# The interface between a helical minibinder and FeoA

The starting design was a 91-residue minibinder that rested its first two helices against bacterial ferrous iron transport protein A (FeoA). All structures and binding effects described here were predicted by computation, and none was measured.

Target sequence: MKLSELSPGDRGIISEIGRLDLPQTVKRKLLSMGITPNTRFSLIRRAPLGSGLELDIRGSKLCMRRDLADIIEVEKAND

Starting binder sequence: SSSSSVIFFIFDILFDVFKKTAKKLKKKGLDIDEAMDAIFDGLEKVSGEKSKAELAKAALKHLEENKPEYAEELAEELEEIIEEEEEKEEG

A model of the two together, with the target as the first chain:
């Protein structure tokens, strides 16, 4: 499922980013920000206008653009 | 905190330019990976306590000096980012 399909309070696991249709430089930047396969995160909230999402990932808060969240594959965590 | 802001600005510039120019670069036979690398190289030169507008200016200057063929195709988008950010700073 896509990261943007989660609801606030949901927890997820980053599935795969290497197959994304993105430049290698952009993929490398995602990795450096901690958005890596098998990384757990929590969706904290959505921006009021739907332009972005706030995540808690590895103990840090990260703002993610909605258009990026639409393409990142995740698995919903059940714990 | 300004280091965190710079990281977000770098990614935001890269992703925004990629989305707006990918088709244009492809039609011109230019390599999108090379374009993004060149932008990032320019951004990296001024990383630290810099505004998004300053980062975009540095990327444009780097392209003009090192990758003029890419600069021709990417300048409009980088200039648009600069203009938008400078308007925000003024109010």
């Amino acid at each position: 499922m896509k990261l943007s399909e989660l609801s606030p309070g949901d927890r997820g696991i980053i599935s795969e980013i290497g197959r994304l249709d993105l430049p290698q430089t952009v993929k490398r930047k995602l990795l450096s920000m901690g958005i890596t396969p098998n990384t757990r995160f929590s969706l904290i909230r959505r921006a009021p206008l739907g332009s972005g999402l706030e995540l808690d990932i590895r103990g840090s808060k990260l703002c993610m653009r909605r258009d990026l969240a639409d393409i990142i594959e995740v698995e919903k965590a059940n714990d | 905190s300004s280091s965190s802001s710079v990281i977000f600005f770098i990614f935001d510039i890269l992703f925004d330019v990629f989305k707006k120019t990918a088709k244009k670069l492809k039609k011109k036979g230019l390599d999108i990976d090379e374009a993004m690398d060149a932008i990032f190289d320019g951004l990296e030169k001024v990383s630290g306590e810099k505004s998004k507008a300053e980062l975009a200016k540095a990327a444009l200057k780097h392209l003009e000096e090192n990758k003029p063929e890419y600069a021709e195709e990417l300048a409009e988008e980088l200039e648009e980012i600069i203009e938008e950010e400078e308007e925000k700073e003024e109010g």

On binder helix 1, Phe8 lay against target Met33 and Leu62, while Phe11 sat among target Val26, Lys29, Leu30, Met33 and Leu68. Binder Phe15 met target Leu22, Arg65, Asp67 and Leu68, and Phe18 covered the target loop at Leu22 and Pro23. Binder Asp12 and Lys19 formed salt bridges with target Arg65 and Asp67, respectively. Helix 2 contributed Ile32, Asp33, Met36, Asp37 and Phe40, which together reached target Pro23, Gln24, Thr25 and Arg28.

Each mutant was compared with the parent sequence, meaning the best design available at that point.

## The binding face and its surroundings

For E79K, on helix 4, predicted binding to the target was lower, and the mutation was dropped. Binder Glu79 had no stable contact with FeoA, yet the mutant could not be placed reliably on the target. The charge reversal may have disturbed the binder itself, but the contacts offered no explanation.

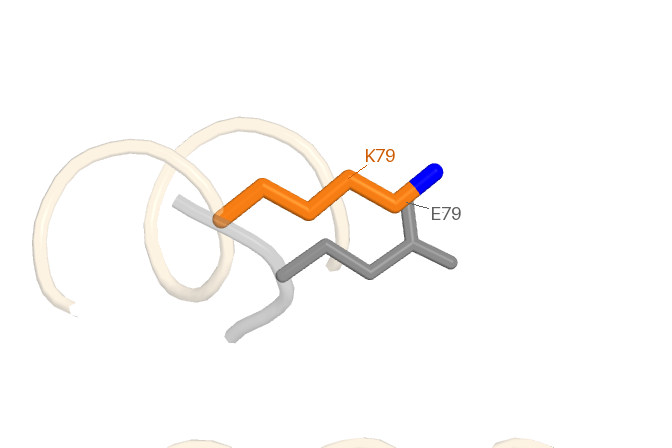
The E79K site, with the old side chain gray and the new one orange; target residues, blue in the close-ups, are too distant to appear here. Dashes in these pictures mark polar contacts in a single prediction; the text counts only contacts that most of the models share.

When F11L was introduced into helix 1, modelled binding improved, and this mutant became the parent sequence. Leucine kept the ring's contacts with target Leu30 and Met33 while giving up the others, and binder Leu14 gained a contact with target Thr25. A smaller hydrophobic side chain may have let the helix settle differently.

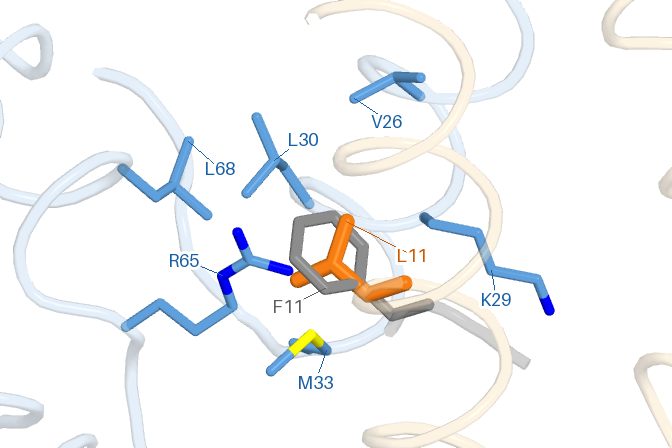
F11L among target Val26, Lys29, Leu30, Met33 and Leu68.

The mutant combining F18Y, I32R and F40E had higher predicted affinity than the parent sequence, and all three mutations were carried forward. Binder Tyr18 preserved the contacts with target Leu22 and Pro23. Where binder Ile32 had met only target Pro23, arginine added a salt bridge to Asp21 and a hydrogen bond to the Leu22 backbone. Binder Glu40 stayed against target Thr25 and paired with Arg28 and Lys29. Charge complementarity plausibly helped, although no single mutation could be credited.

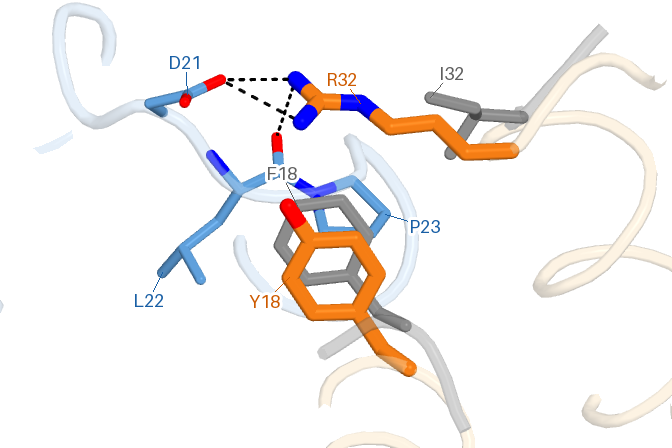
F18Y and I32R beside target Asp21, Leu22 and Pro23.

## Contacts around target Leu22 and Asp67

The modelled complex suggested that F15L loosened binding greatly, so the parent sequence was kept. In the middle of helix 1, Phe15 had spanned target Leu22, Arg65, Asp67, Leu68 and Ile71, whereas leucine reached only Val26 and Arg65. Hydrophobicity alone seemed insufficient at a site that the broad, flat ring had filled.

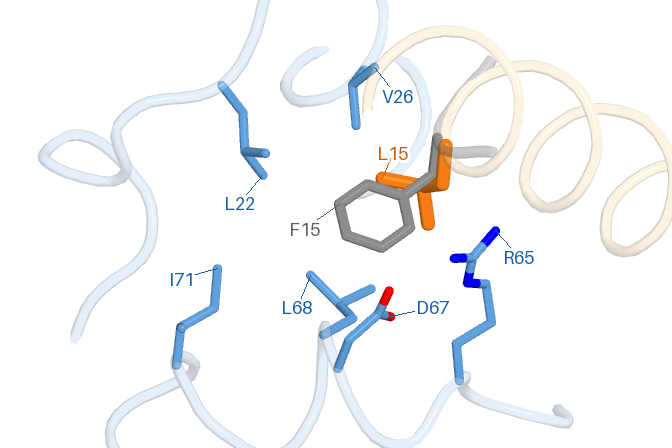
F15L with target Leu22, Val26, Arg65, Asp67, Leu68 and Ile71.

The K19F mutant looked like a large step backward in predicted binding and was discarded. Binder Lys19, a turn beyond Phe15, had only grazed target Asp67 in this parent, and the mutant yielded no dependable binding arrangement. Losing so light a contact did not readily explain the size of the effect.

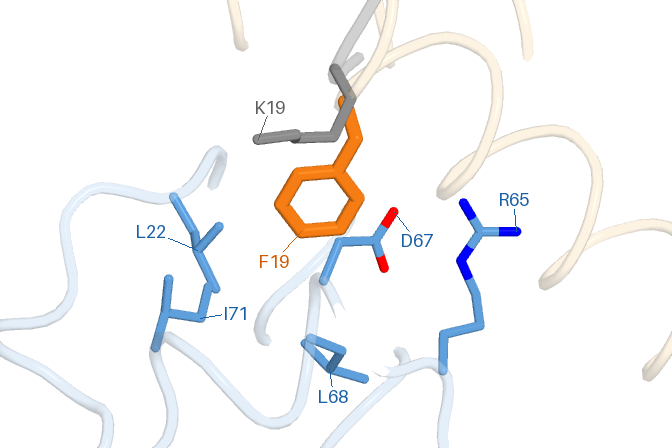
K19F near target Leu22, Arg65, Asp67, Leu68 and Ile71.

For the binder carrying R32P, computed association was disfavored relative to the parent sequence, which was retained. Proline made no lasting target contact, forfeiting the arginine's interactions with target Asp21, Leu22 and Pro23. Because proline lacks a backbone amide hydrogen, it may also have unsettled helix 2.

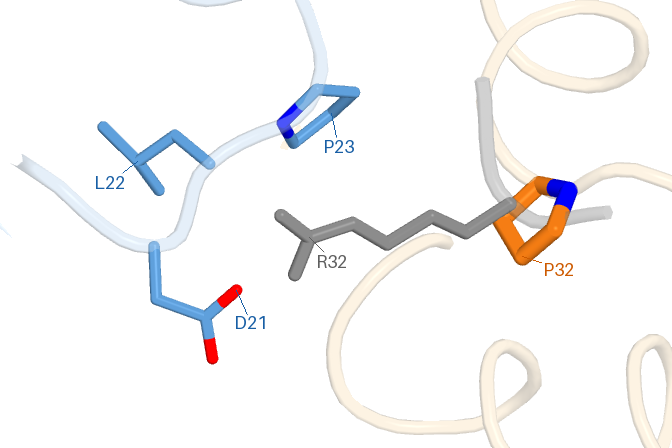
R32P beside target Asp21, Leu22 and Pro23.

## The rim, the aromatic contacts and the termini

For I7A with E72K, predicted binding was higher, and both mutations entered the parent sequence. Binder Ala7 touched target Met33 as isoleucine had, while position 72, on helix 4, had no persistent target contact with either side chain. Binder Glu40 lost its salt bridge to target Lys29. These contacts did not account for the gain.

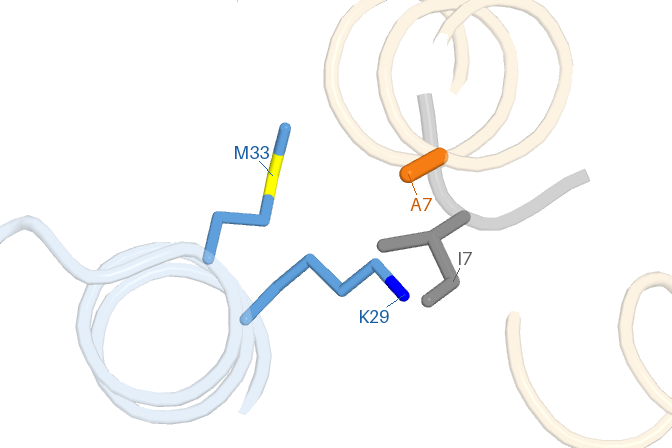
I7A next to target Lys29 and Met33.

When F15W and R32W were introduced together, modelled binding was severely weakened, and neither was kept. Binder Trp15 retained the phenylalanine's partners and added a hydrogen bond to target Asp67. Binder Trp32, however, met only target Pro23, abandoning the arginine's polar links, and binder Tyr18 lost target Leu22. Crowding at position 15, a poorer hold on the loop, or both could have been responsible.

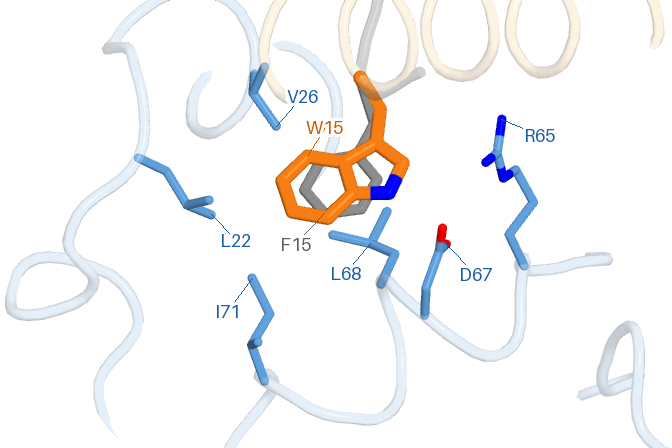
F15W among target Leu22, Arg65, Asp67, Leu68 and Ile71.

The mutant bearing Y18F, R32Y and D37A had far lower predicted affinity and was set aside. Binder Phe18 and Tyr32 each kept only target Pro23. On helix 2, Asp37 had hydrogen-bonded to target Thr25 and paired with Arg28, but alanine merely brushed Thr25. The combined loss of polar anchors was a likely cause, though the individual effects could not be separated.

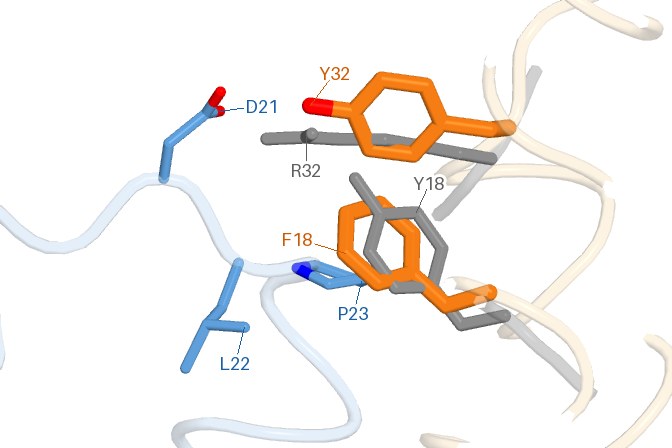
R32Y and Y18F with target Asp21, Leu22 and Pro23.

Modelling K19F again, now in the updated parent sequence, suggested much looser binding, and it was again rejected. This time Lys19 had formed a salt bridge with target Asp67, whereas phenylalanine found no stable partner. Binder Ala7 also lost target Met33. A bulky nonpolar ring appeared ill suited to this charged edge.

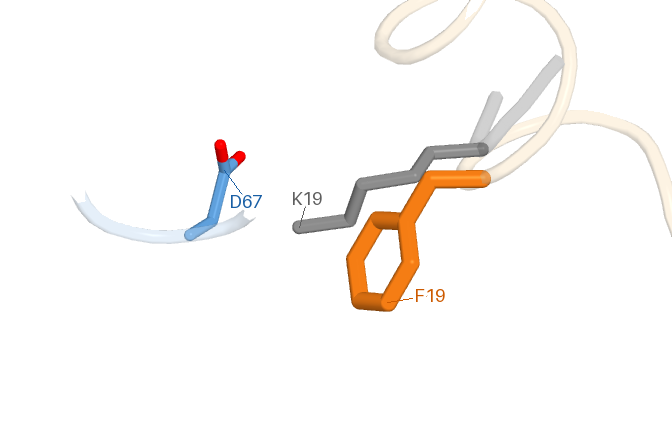
K19F beside target Asp67.

The mutant with S2P and G91S looked like an improvement in predicted binding and became the parent sequence. Position 2 lay at the start of helix 1 and position 91 at the binder's C terminus. Neither engaged the target consistently before or after mutation, so the contacts left this gain unexplained.

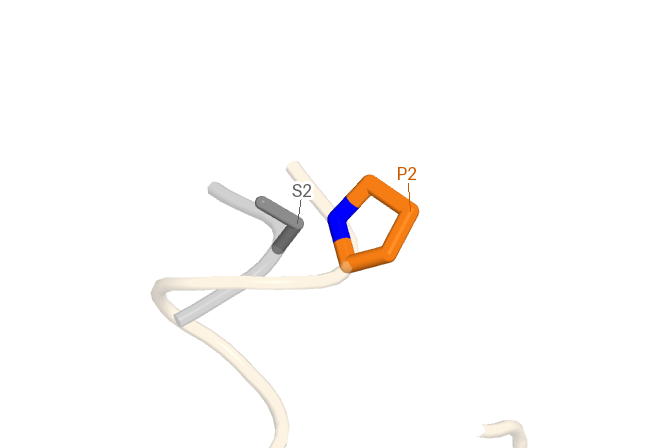
The S2P site, with no target residue near enough to be drawn.

## Helix 1 against target Met33 and the neighboring strand

For the binder carrying A7I and L11F, computed association was on par with the parent sequence, which stayed in place. Binder Ile7 only skimmed target Ser32 and Met33. Leu11 had by now reached target Lys29, Leu30, Met33 and Leu68, and phenylalanine exchanged Lys29 for Val26. Since both mutations restored starting residues without evident cost, the earlier advantage of leucine probably depended on the surrounding sequence.

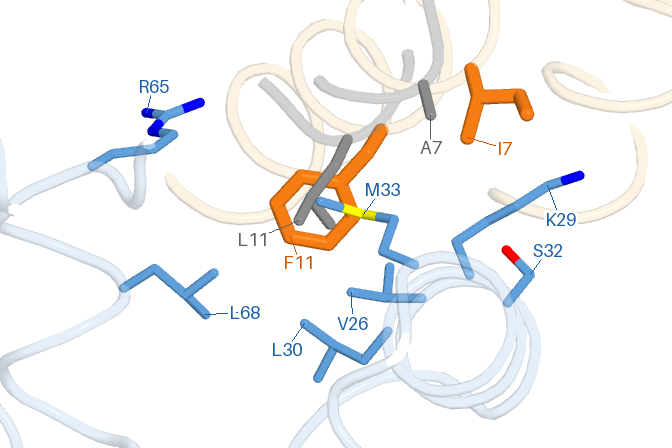
L11F and A7I with target Val26, Lys29, Leu30, Ser32, Met33 and Leu68.

For A7Q, F8Q and R32V together, predicted binding held steady, and the parent sequence was unchanged. Binder Gln7 added a hydrogen bond to target Lys29. Binder Phe8 had been touching only target Cys63, whereas glutamine hydrogen-bonded to that residue's backbone and also reached Met33 and Leu62. Binder Val32 kept just a faint contact with target Pro23. The new bonds may have offset the loss of the arginine, which was dispensable in this combination.

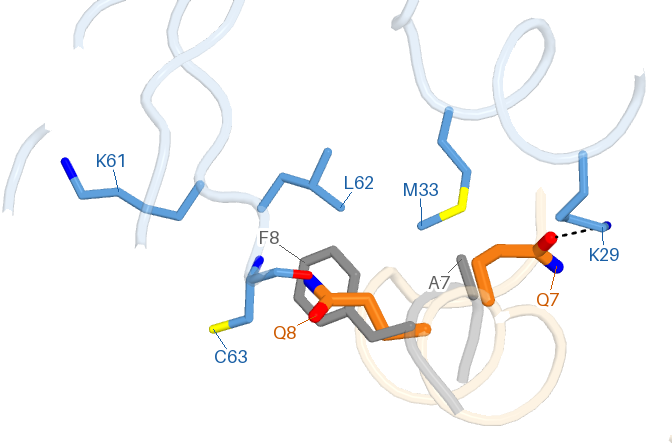
F8Q and A7Q near target Lys29, Met33, Leu62 and Cys63.

When L11Y and F15D were introduced, expected binding was greatly weakened, and the pair was discarded. Both original side chains had lain against largely hydrophobic target surface, and the mutant had no trustworthy placement. Aspartate would have put a negative charge near target Asp67, and tyrosine a hydroxyl near Leu30 and Met33, so either might have been unfavorable.

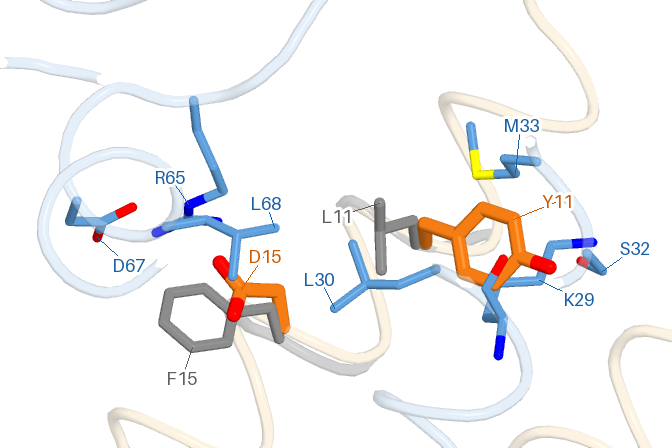
L11Y and F15D, overlaid on the parent's pose, with target Leu30, Met33, Arg65, Asp67 and Leu68.

The mutant combining A7Q, F8M and M36T had predicted affinity similar to that of the parent sequence and was not adopted. Binder Gln7 again hydrogen-bonded to target Lys29, and the flexible Met8 extended beyond target Cys63 to Met33 and Leu62. On helix 2, Thr36 kept target Pro23 and Thr25 while adding a hydrogen bond to the latter. Such bonds may have gained little because they replaced bonds to water.

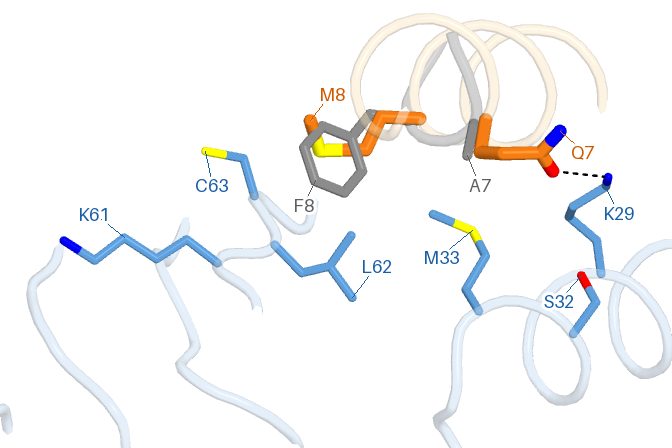
F8M and A7Q beside target Lys29, Met33, Leu62 and Cys63.

The modelled complex suggested that F8N, D12L and D16E left binding essentially unchanged, and the parent sequence stood. Binder Asn8 hydrogen-bonded to the backbone of target Cys63. Binder Leu12 surrendered the aspartate's salt bridge and hydrogen bond to target Arg65, but Glu16 maintained the bridge made by Asp16, so one acidic partner may have sufficed. The bridge from binder Lys19 to target Asp67 also disappeared, suggesting that the K19F penalty involved more than that interaction.

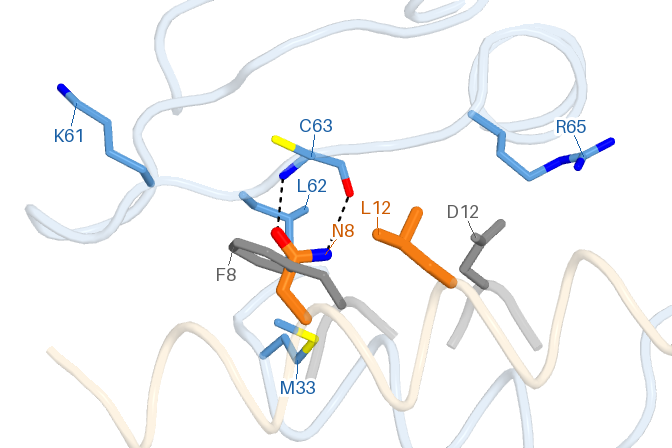
F8N and D12L with target Met33, Leu62, Cys63 and Arg65.

The L11E mutant looked like a step backward in predicted binding and was not retained. Glutamate touched the same target residues as leucine, namely Lys29, Leu30, Met33 and Leu68, but formed no salt bridge with the lysine. Binder Ala7 lost target Met33. The likely cost lay in stripping water from a charge in mostly nonpolar surroundings.

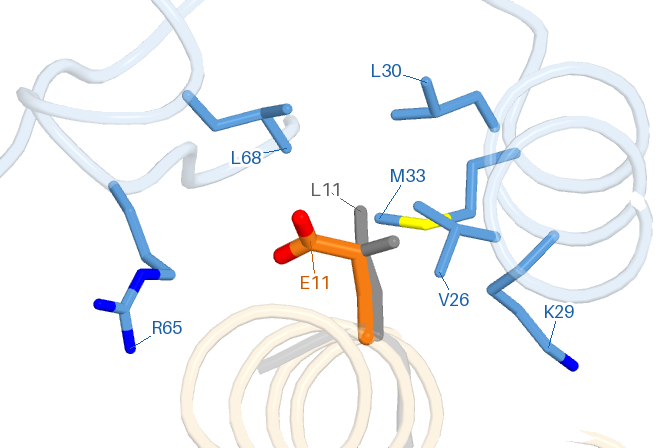
L11E among target Val26, Lys29, Leu30, Met33 and Leu68.

For the binder carrying L11D and Y18L, computed association was strongly disfavored, leaving the parent sequence in place. No reliable complex emerged. Aspartate plausibly shared glutamate's difficulty at position 11, while leucine removed the ring that had covered target Leu22 and Pro23. Their separate contributions remained unknown.

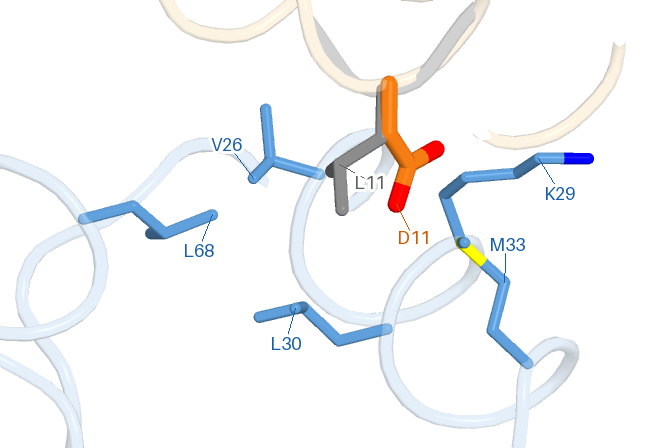
L11D, overlaid on the parent's pose, with target Val26, Lys29, Leu30, Met33 and Leu68.

## The interface as a whole

The best design carried S2P, I7A, F11L, F18Y, I32R, F40E, E72K and G91S. It was predicted to bind far better than the starting design, and its interface was modelled with confidence.

Final binder sequence: SPSSSVAFFILDILFDVYKKTAKKLKKKGLDRDEAMDAIEDGLEKVSGEKSKAELAKAALKHLEENKPEYAKELAEELEEIIEEEEEKEES

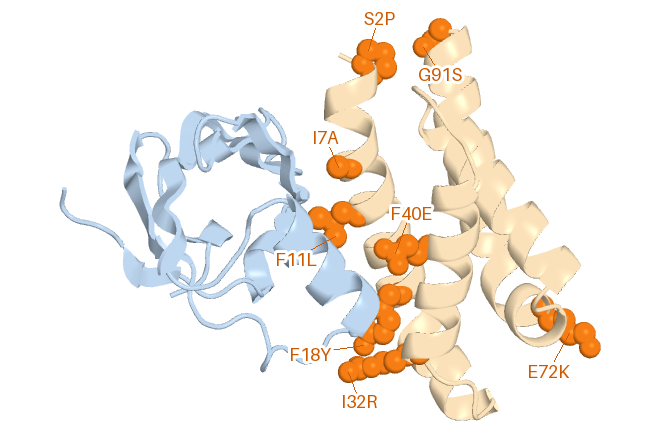
The final complex, with FeoA pale blue, the binder pale orange and side chains that differ from the start as orange spheres.

The predictions favored a hydrophobic center on binder helix 1, with leucine at position 11 against target Leu30 and Met33 and phenylalanine at position 15 against target Leu22, Leu68 and Ile71. Phenylalanine was also tolerated at position 11 alongside Ile7. Around this center, the favored binder placed an aromatic Tyr18 over target Leu22 and Pro23, Lys19 near target Asp67, and acidic residues at positions 12 and 16 facing target Arg65.

On helix 2, the predictions favored polar partners: Arg32 for target Asp21, and Asp37 and Glu40 near target Thr25 and Arg28, although this evidence came mostly from combined mutations. Binder positions 7, 8, 12 and 36 accepted other side chains in the combinations tried, and extra hydrogen bonds brought no net predicted gain.

The predictions argued against acidic residues in the hydrophobic center, a smaller side chain at position 15, phenylalanine at 19, proline at 32 and lysine at 79. Aromatic residues at position 32 also warranted caution, having appeared only in combinations predicted to bind much more weakly.